The target is ProQ, the activator of the osmoprotectant transporter ProP, an RNA-binding protein from Pseudomonadota. The site in question is mostly helical, with hydrophobic side chains lying among lysines and arginines.

Target sequence: MIKGWLENHAVFRDCLPLAIGIDKQLLALYPQTERKILRMALRYHTSSMRYLKAMEKATVRHNLDGSAADEVPDSHREHAAEQMRERLRKEAERRKSQRQAEAAAAEERQRAEKLEQLAAKFSRR

Starting minibinder, 72 residues: SEELSEEELFDAFEEFLEALENGEDVGSLPEPAAAIVHFFDENGYYYGDEDDEEDEEDFQEFMEALRRAARQ

This is the structural model for those sequences.
Amino acid sequence: MIKGWLENHAVFRDCLPLAIGIDKQLLALYPQTERKILRMALRYHTSSMRYLKAMEKATVRHNLDGSAADEVPDSHREHAAEQMRERLRKEAERRKSQRQAEAAAAEERQRAEKLEQLAAKFSRR
Amino acid sequence: SEELSEEELFDAFEEFLEALENGEDVGSLPEPAAAIVHFFDENGYYYGDEDDEEDEEDFQEFMEALRRAARQ
């Protein structure tokens, strides 16, 4: 589904700000598609970092044929910028937690090795 | 859990959508389902009609199906 949109529609291929109601335009062009599934594909596309970056600096939305649609209000640009900051913050926290978990696992492995060496030492006596 | 590249995630998501379109059981795809759930939990931005309660209900139903698949 999304692969076909990238091949056939420049607004998806170039990751342009999408018109409100773009789902209706897509349904008119692809009438066999279930609305739920099409909207799910749109959520995936518009959740990408590339799309958030486009919305942060967007001035106008685009119809499926590439023509200009509605203007992008300042509130929508600010919302995109906020989501970008939140996503980057979450990623930084996850990377920090991962490094901490890896360090703890390495320490536990070293401790287990030392205990095993101690146990072997006492068993020979 | 195993992390997917952007390309692998995209392919998994496309395969998941195709399965839904064909009425197939997505319960046999637990690893792709988990990756897709993780993607949406971290990337909450959606630009559509914010007042569309039906769309939000459809999305939550979809997410519940994915979470069930991920637990299998």
């Amino acid at each position: 589904m999304i692969k076909g949109w990238l091949e056939n529609h420049a607004v998806f291929r170039d990751c342009l700000p999408l018109a409100i109601g773009i789902d209706k335009q897509l349904l008119a062009l692809y009438p066999q598609t279930e609305r739920k599934i099409l909207r799910m594909a749109l959520r995936y596309h518009t959740s990408s970092m590339r799309y958030l970056k486009a919305m942060e600096k967007a001035t106008v939305r685009h119809n499926l044929d590439g023509s200009a649609a509605d203007e992008v209000p300042d509130s929508h640009r600010e919302h995109a910028a906020e989501q970008m900051r939140e996503r980057l913050r979450k990623e930084a926290e996850r990377r920090k937690s991962q490094r901490q978990a890896e360090a703890a696992a390495a320490e536990e492995r070293q401790r287990a090795e030392k205990l095993e060496q101690l146990a072997a030492k006492f068993s020979r006596r | 859990s195993e992390e997917l590249s952007e390309e692998e995630l995209f392919d998994a998501f496309e395969e998941f959508l195709e399965a839904l379109e064909n009425g197939e059981d997505v319960g046999s795809l637990p690893e792709p389902a988990a990756a897709i759930v993780h993607f949406f939990d971290e990337n909450g931005y959606y630009y559509g009609d914010e007042d569309d309660e039906e769309d939000e209900e459809d999305f939550q139903e979809f997410m519940e199906a994915l979470r069930r698949a991920a637990r299998q």

All structures here are computed, and the effect of each substitution is inferred from those predictions rather than measured.

At the start, the binder's first helix lies against target Ile2, Ile37, Met40, Ala41 and Tyr44. Its second helix also meets Tyr44, the following loop reaches target Tyr51 and His76, and acidic residues around the start of its third helix face target Arg35, Arg39 and Arg43. Substitutions are always in the binder.

## Positions 21 and 40

Is the Glu21→Ile, Phe40→Gly variant predicted to bind the target worse?

Yes, far worse, and it cannot be placed on the target with confidence. Binder Glu21 originally rests on target Met1 and Ile37, and binder Phe40 on target Arg43 and Tyr44. Glycine removes that ring and tends to loosen helices, making it the likelier cause, though neither substitution is tested alone.

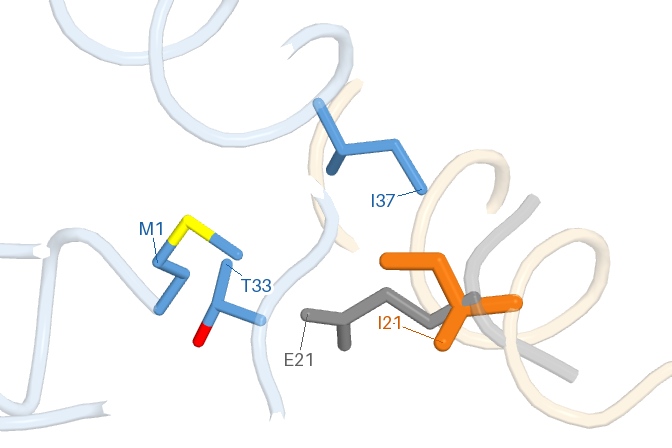
Glu21→Ile, with the variant laid onto the earlier pose: old side chain gray, new one orange, and target Met1, Thr33 and Ile37 blue. The close-ups each come from a single predicted structure, whose polar contacts are dashed; a bond that most other predictions lack is treated as absent in the text.

## Positions 10 and 58

Is predicted binding preserved, improved or reduced following Phe10→Trp and Asp58→Gln?

Greatly reduced. In the first helix, tryptophan keeps target Ile2 and Tyr44 but trades Lys3 for His45. In the third, glutamine still touches target Lys36 but lacks aspartate's complementary charge. Either the added bulk or the lost charge could be responsible.

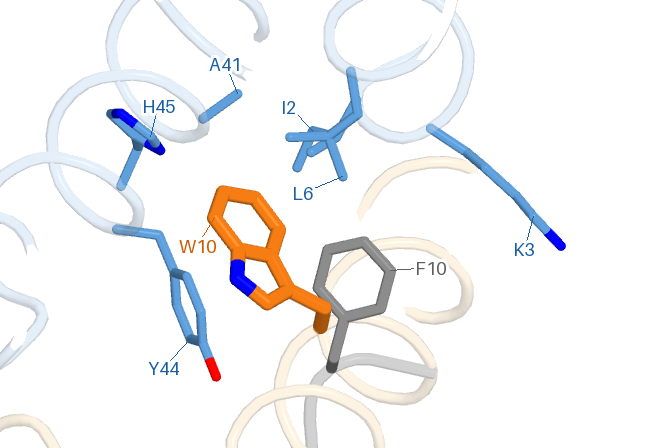
Phe10→Trp among target Ile2, Lys3, Tyr44 and His45.

## Positions 39 and 55

Suppose Phe39→Ile and Asp55→Tyr are swapped in. Would that be an upgrade for modelled binding?

No, a downgrade. Isoleucine only grazes target Tyr44 and Ser47, which the phenylalanine covers from the second helix. Tyrosine lies against target Arg39, Met40 and Arg43 and hydrogen-bonds to Arg43, but this may be a poor exchange for aspartate's salt bridges to both arginines.

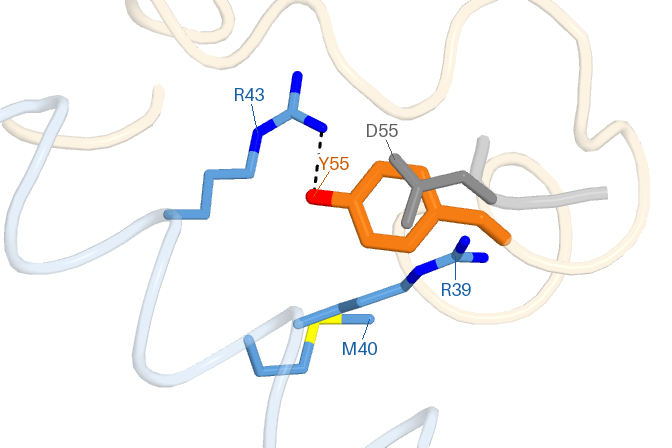
Asp55→Tyr beside target Arg39, Met40 and Arg43.

## Positions 39 and 43

Is the effect of Phe39→Ile with Asn43→Glu on predicted affinity positive, negative or null?

Negative. Isoleucine holds target Tyr44 but not Ser47. In the loop, glutamate loses asparagine's hydrogen bond to target Arg87 and hardly reaches it, so a nearby opposite charge does not guarantee a salt bridge.

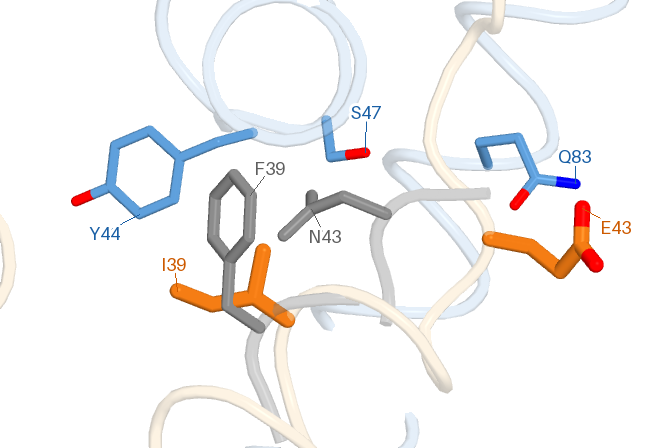
Asn43→Glu and Phe39→Ile near target Tyr44, Ser47 and Gln83, with the old binder laid onto the new pose.

## Positions 39 and 43 again

Is the Phe39→Val, Asn43→Thr variant expected to bind worse?

Yes, worse. Valine likewise keeps only target Tyr44, and threonine gives up the hydrogen bond to target Arg87. Binder Leu9 and Phe13 also lose their packing on target Tyr44 and Met40 respectively, as in the previous variant, suggesting a disturbance that spreads to the first helix.

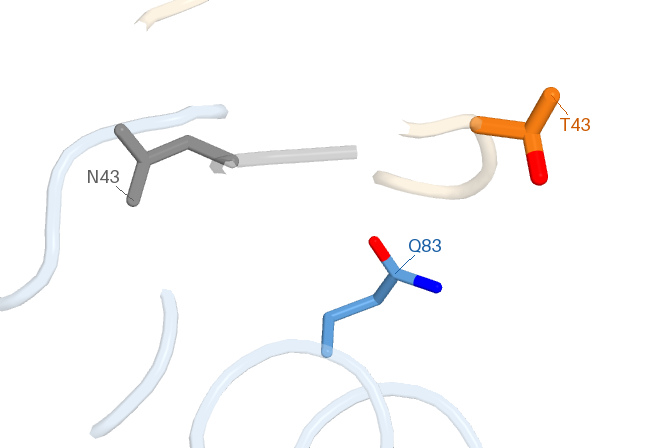
Asn43→Thr near target Gln83, with the old binder laid onto the new pose.

## Positions 39 and 47

Following Phe39→Met and Tyr47→Gln, is computed binding preserved, improved or reduced?

Preserved, and the starting design stays the best design so far. Methionine retains target Tyr44, while glutamine loses tyrosine's hold on target His76. New hydrogen bonds, from binder His38 to target Arg94 and binder Asn43 to the backbone of target Ser47, may compensate. Long, flexible methionine may also replace a ring better than isoleucine or valine does.

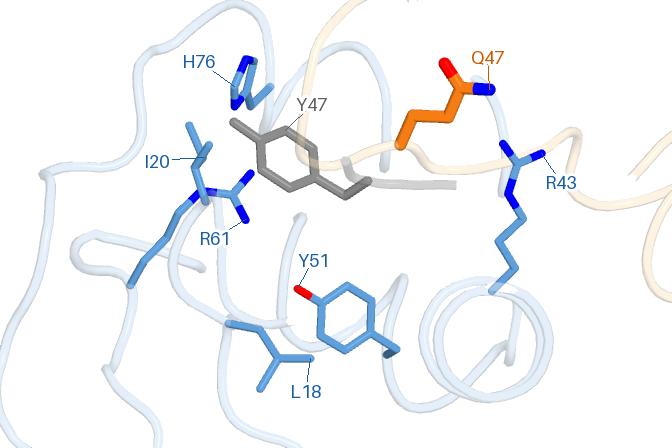
Tyr47→Gln near target Tyr51, Arg61 and His76.

## Positions 56 and 59

Would swapping in Glu56→Trp and Phe59→Val be a predicted upgrade for binding?

No, a downgrade. In the third helix, tryptophan forfeits the salt bridge to target Arg43 and finds no stable partner. Valine still meets target Met40 and Arg43, but has less surface to offer than phenylalanine. Both losses plausibly matter.

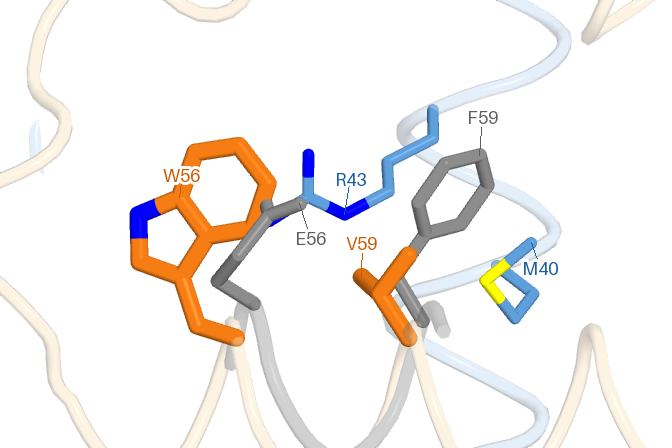
Phe59→Val and Glu56→Trp with target Met40 and Arg43.

## Positions 40 and 66

Do Phe40→Tyr and Leu66→Phe have a positive, negative or null effect on modelled affinity?

Negative. Tyrosine keeps target Arg43 and Tyr44 and adds a hydrogen bond to the backbone of Met40, a residue that both new rings touch. Binder Tyr45, however, loses its backbone hydrogen bond to target Ser47. Crowding is possible, but the contacts do not clearly explain the decline.

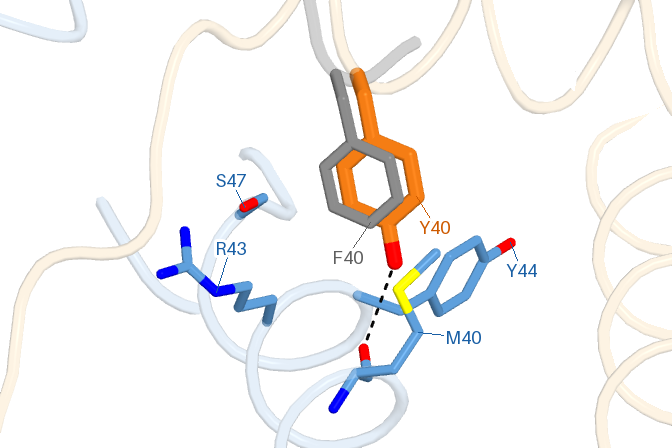
Phe40→Tyr among target Met40, Arg43, Tyr44 and Ser47.

## Positions 39 and 46

Is a variant carrying Phe39→Lys and Tyr46→Phe predicted to bind worse?

Yes, worse. Lysine abandons target Tyr44 and Ser47 and brings positive charge toward an already basic surface. In the loop, tyrosine rests on target Leu42 and Arg43, whereas phenylalanine only brushes Ser47. Binder Asn43, Tyr45 and Tyr47 all lose hydrogen bonds, suggesting that the loop shifts.

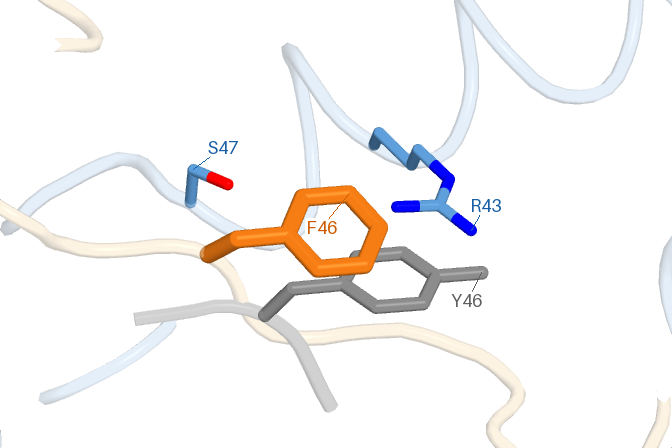
Tyr46→Phe near target Arg43 and Ser47, with the old binder laid onto the new pose.

## Positions 10 and 47

Is binding expected to be preserved, improved or reduced after Phe10→Gln and Tyr47→Glu?

Preserved, and neither substitution is kept. Glutamine holds target Tyr44 but releases Ile2 and Lys3. Glutamate leaves target His76 for a salt bridge with Arg61, a hydrogen bond to Tyr51 and packing on Tyr51 and Met55. Gains in the loop may offset losses in the first helix.

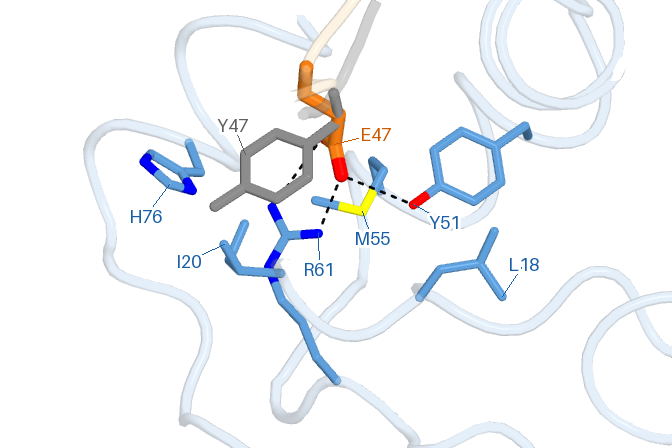
Tyr47→Glu among target Tyr51, Met55, Arg61 and His76.

## Positions 6 and 56

Suppose the binder takes Glu6→Val and Glu56→Tyr. Is that an upgrade for predicted binding?

No, a large downgrade, with no reliable bound arrangement. Binder Glu6 only skims target Tyr44 to begin with, whereas binder Glu56 pairs with target Arg43. Both variants that remove Glu56 fare poorly, which points to its charge without isolating it.

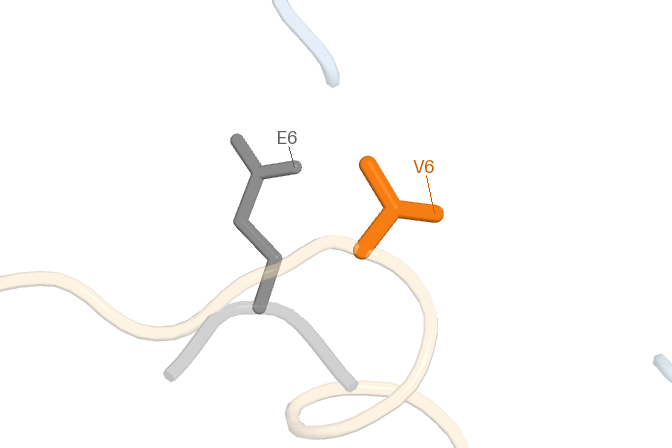
Glu6→Val, with the variant laid onto the earlier pose and no target residue close enough to draw.

## Positions 38 and 62

Is the computed effect of His38→Arg and Phe62→Val on affinity positive, negative or null?

Strongly negative, and the binder's placement becomes uncertain. The histidine sits just within reach of target Arg94, which an arginine could repel. The phenylalanine leans on target Met40, and valine, short and less suited to helices, may fail to fill its place.

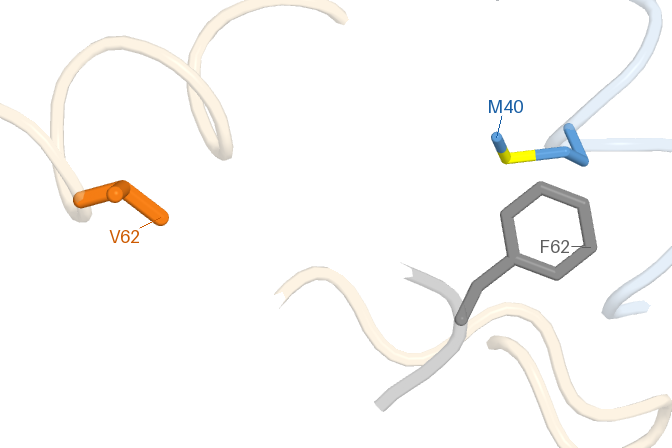
Phe62→Val near target Met40, with the variant laid onto the earlier pose.

## Positions 21 and 49

Is the Glu21→Gln, Asp49→Tyr variant going to bind worse, as modelled?

No, better, and it becomes the best design so far, so both substitutions carry forward. Glutamine exchanges packing on target Met1 and Ile37 for a hydrogen bond to the backbone of target Gln32. Neither residue at loop position 49 makes a lasting contact, and binder Tyr45 loses some of its own. The new bond may help, but the contacts explain the gain only partly.

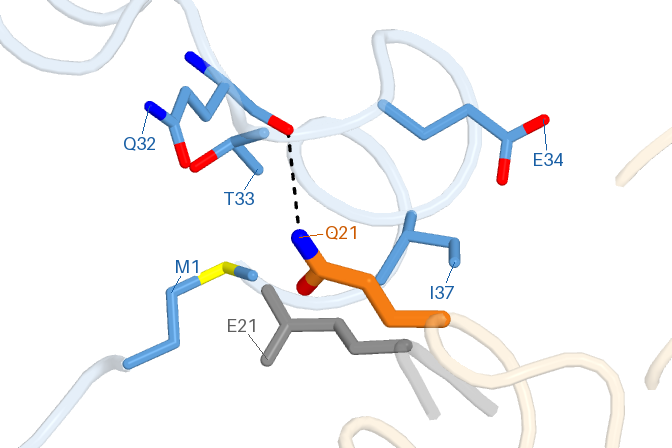
Glu21→Gln near target Met1, Gln32 and Ile37.

## Positions 40 and 42

Is predicted binding preserved, improved or reduced when Phe40→Val and Glu42→Lys are added?

Reduced. In the best design so far, binder Phe40 spans target Met40, Arg43 and Tyr44, and valine no longer reaches Met40. Position 42 makes little contact either way, but lysine puts a positive charge near target Lys90, which is probably unhelpful.

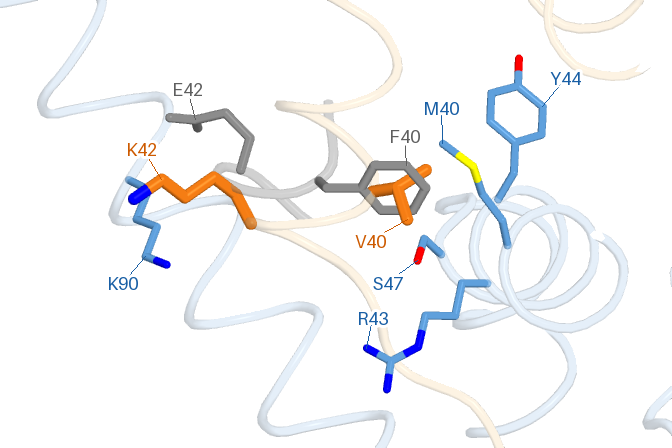
Phe40→Val and Glu42→Lys with target Met40, Arg43, Tyr44 and Lys90.

## Positions 39 and 55 again

Would Phe39→Ile together with Asp55→Gln be an upgrade for computed binding?

No, a downgrade. Isoleucine makes only glancing contact with target Tyr44 and Ser47. Glutamine hydrogen-bonds to target Arg39 but, being neutral, cannot reproduce the salt bridges to Arg39 and Arg43. Polarity alone may not suffice here, although the isoleucine could also account for the result.

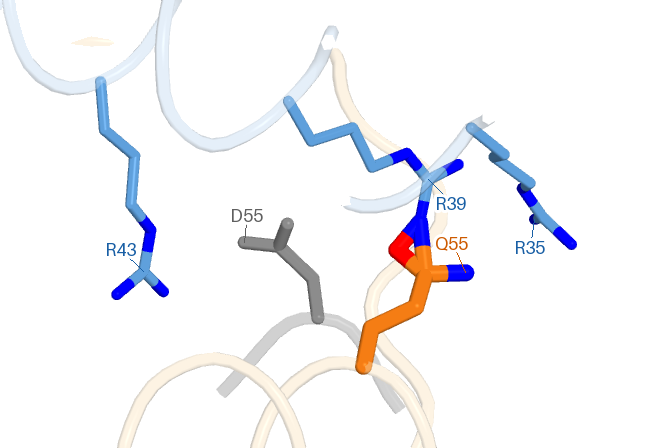
Asp55→Gln beside target Arg35, Arg39 and Arg43.

## Positions 17 and 50

Is the effect of Leu17→Pro and Glu50→Pro on expected affinity positive, negative or null?

Strongly negative. The leucine sits on target Ile37, Met40 and Ala41, and the loop glutamate on target Ile20, while neither proline keeps a stable contact. Proline also lacks the backbone hydrogen that a helix needs, so at position 17 it probably distorts the first helix.

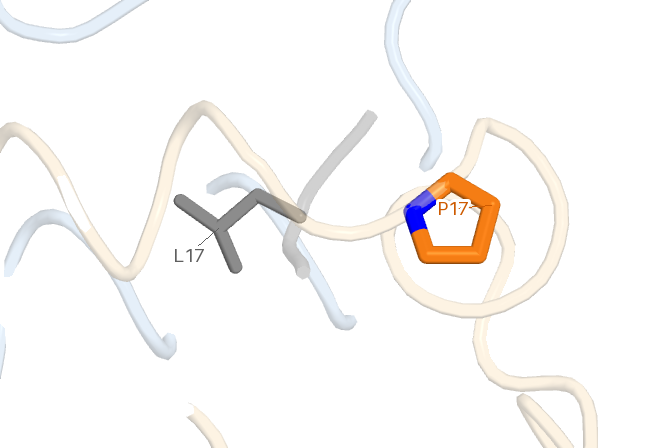
Leu17→Pro, with the old binder laid onto the new pose and no target residue close enough to draw.

## Positions 44 and 62

Is the Gly44→Pro, Phe62→Leu variant predicted to bind the target worse?

No, better, and both substitutions join the best design so far. Leucine keeps the contact with target Met40. Proline scarcely meets the target but may stiffen the loop, where binder Asn43 gains a backbone hydrogen bond to target Ser47. Binder Phe16 and Leu17 also gain packing on target Met40 and Ile2 respectively, although binder Gln21 loses its hydrogen bond. The credit cannot be divided between the substitutions.

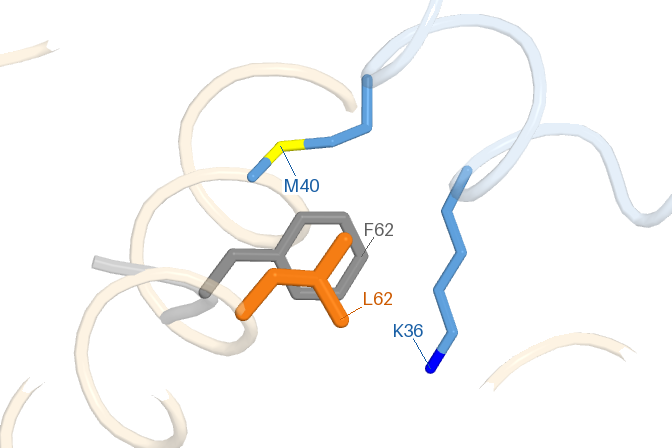
Phe62→Leu beside target Lys36 and Met40.

## Positions 48 and 58

Is modelled binding preserved, improved or reduced following Gly48→Glu and Asp58→Leu?

Greatly reduced. Glutamate gains a salt bridge to target Arg61, but binder Asn43 loses its backbone bond to target Ser47, perhaps because the loop needs glycine's flexibility. Leucine touches target Lys36 without balancing its charge, echoing the earlier variant with glutamine at position 58.

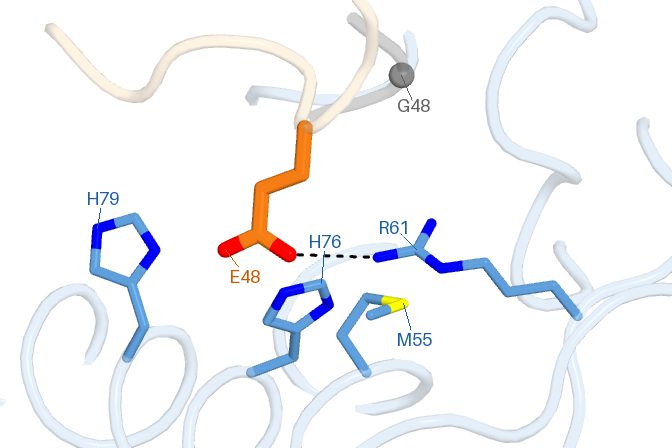
Gly48→Glu near target Met55, Arg61, His76 and His79, with the old binder laid onto the new pose.

## Positions 46 and 62

Suppose Tyr46→Leu and Leu62→Phe are swapped in. Would predicted binding get an upgrade?

No, a downgrade. Position 46 moves from target Arg43 to Leu52, and neighbouring binder Tyr45 loses both that leucine and its backbone bond to target Ser47. The restored phenylalanine touches target Met40, but binder Phe16 no longer does. Each new side chain may be displacing a useful neighbour.

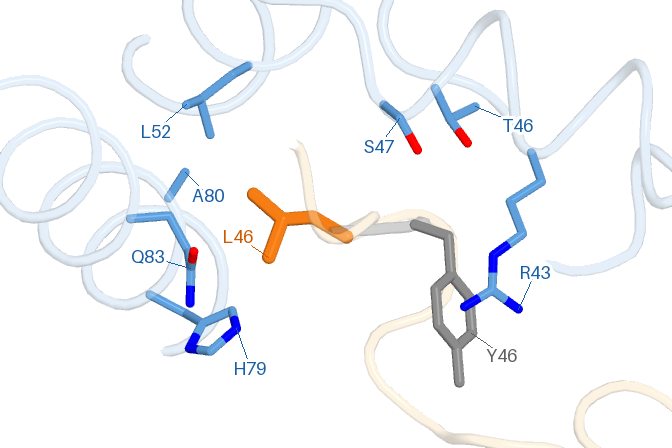
Tyr46→Leu among target Arg43, Ser47, Leu52 and Gln83.

## The resulting design

The best design overall carries Glu21→Gln, Gly44→Pro, Asp49→Tyr and Phe62→Leu. It is predicted to bind far better than the start, with a confidently modelled interface in which binder Tyr49 now touches target Leu42 and hydrogen-bonds to the backbone of target Arg39.

Final sequence: SEELSEEELFDAFEEFLEALQNGEDVGSLPEPAAAIVHFFDENPYYYGYEDDEEDEEDFQELMEALRRAARQ

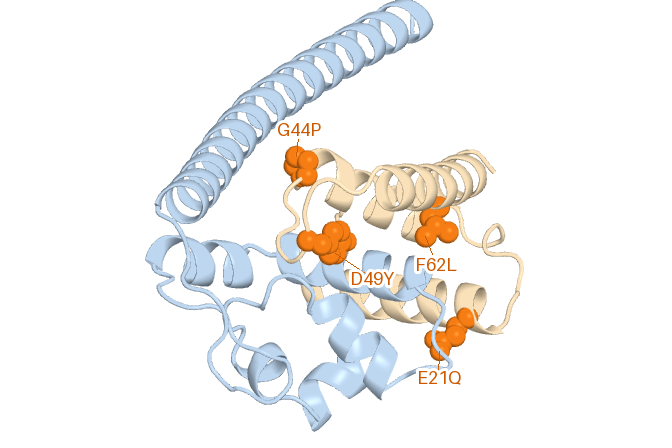
The final complex, with the target pale blue, the binder pale orange and side chains that differ from the start as orange spheres.

## What this target wants

Because the substitutions come in pairs, preferences at single positions are inferences. The predictions favor broad hydrophobic cover of target Ile2, Ile37, Met40, Ala41 and Tyr44, supplied by binder phenylalanines 10, 13, 16, 39, 40 and 59 and leucines 17, 20 and 62. Methionine at 39 and glutamine at 10 appear tolerable alongside a change at 47.

Around that patch they favor acidic side chains: binder Asp52, Asp55 and Glu56 against target Arg35, Arg39 and Arg43, with binder Asp11 by target Lys3 and binder Asp58 by target Lys36. In the binder's loop they favor Asn43 for hydrogen bonds to target Ser47 and Arg87, Pro44 and Gly48 probably for shape, and tyrosines at 45, 46 and 49 for packing, with more freedom at 47.

The predictions disfavor small or β-branched replacements for the central rings, extra aromatic bulk around target Met40, loss of the acids at binder positions 55, 56 and 58, new positive charges facing this basic surface, and proline within the first helix.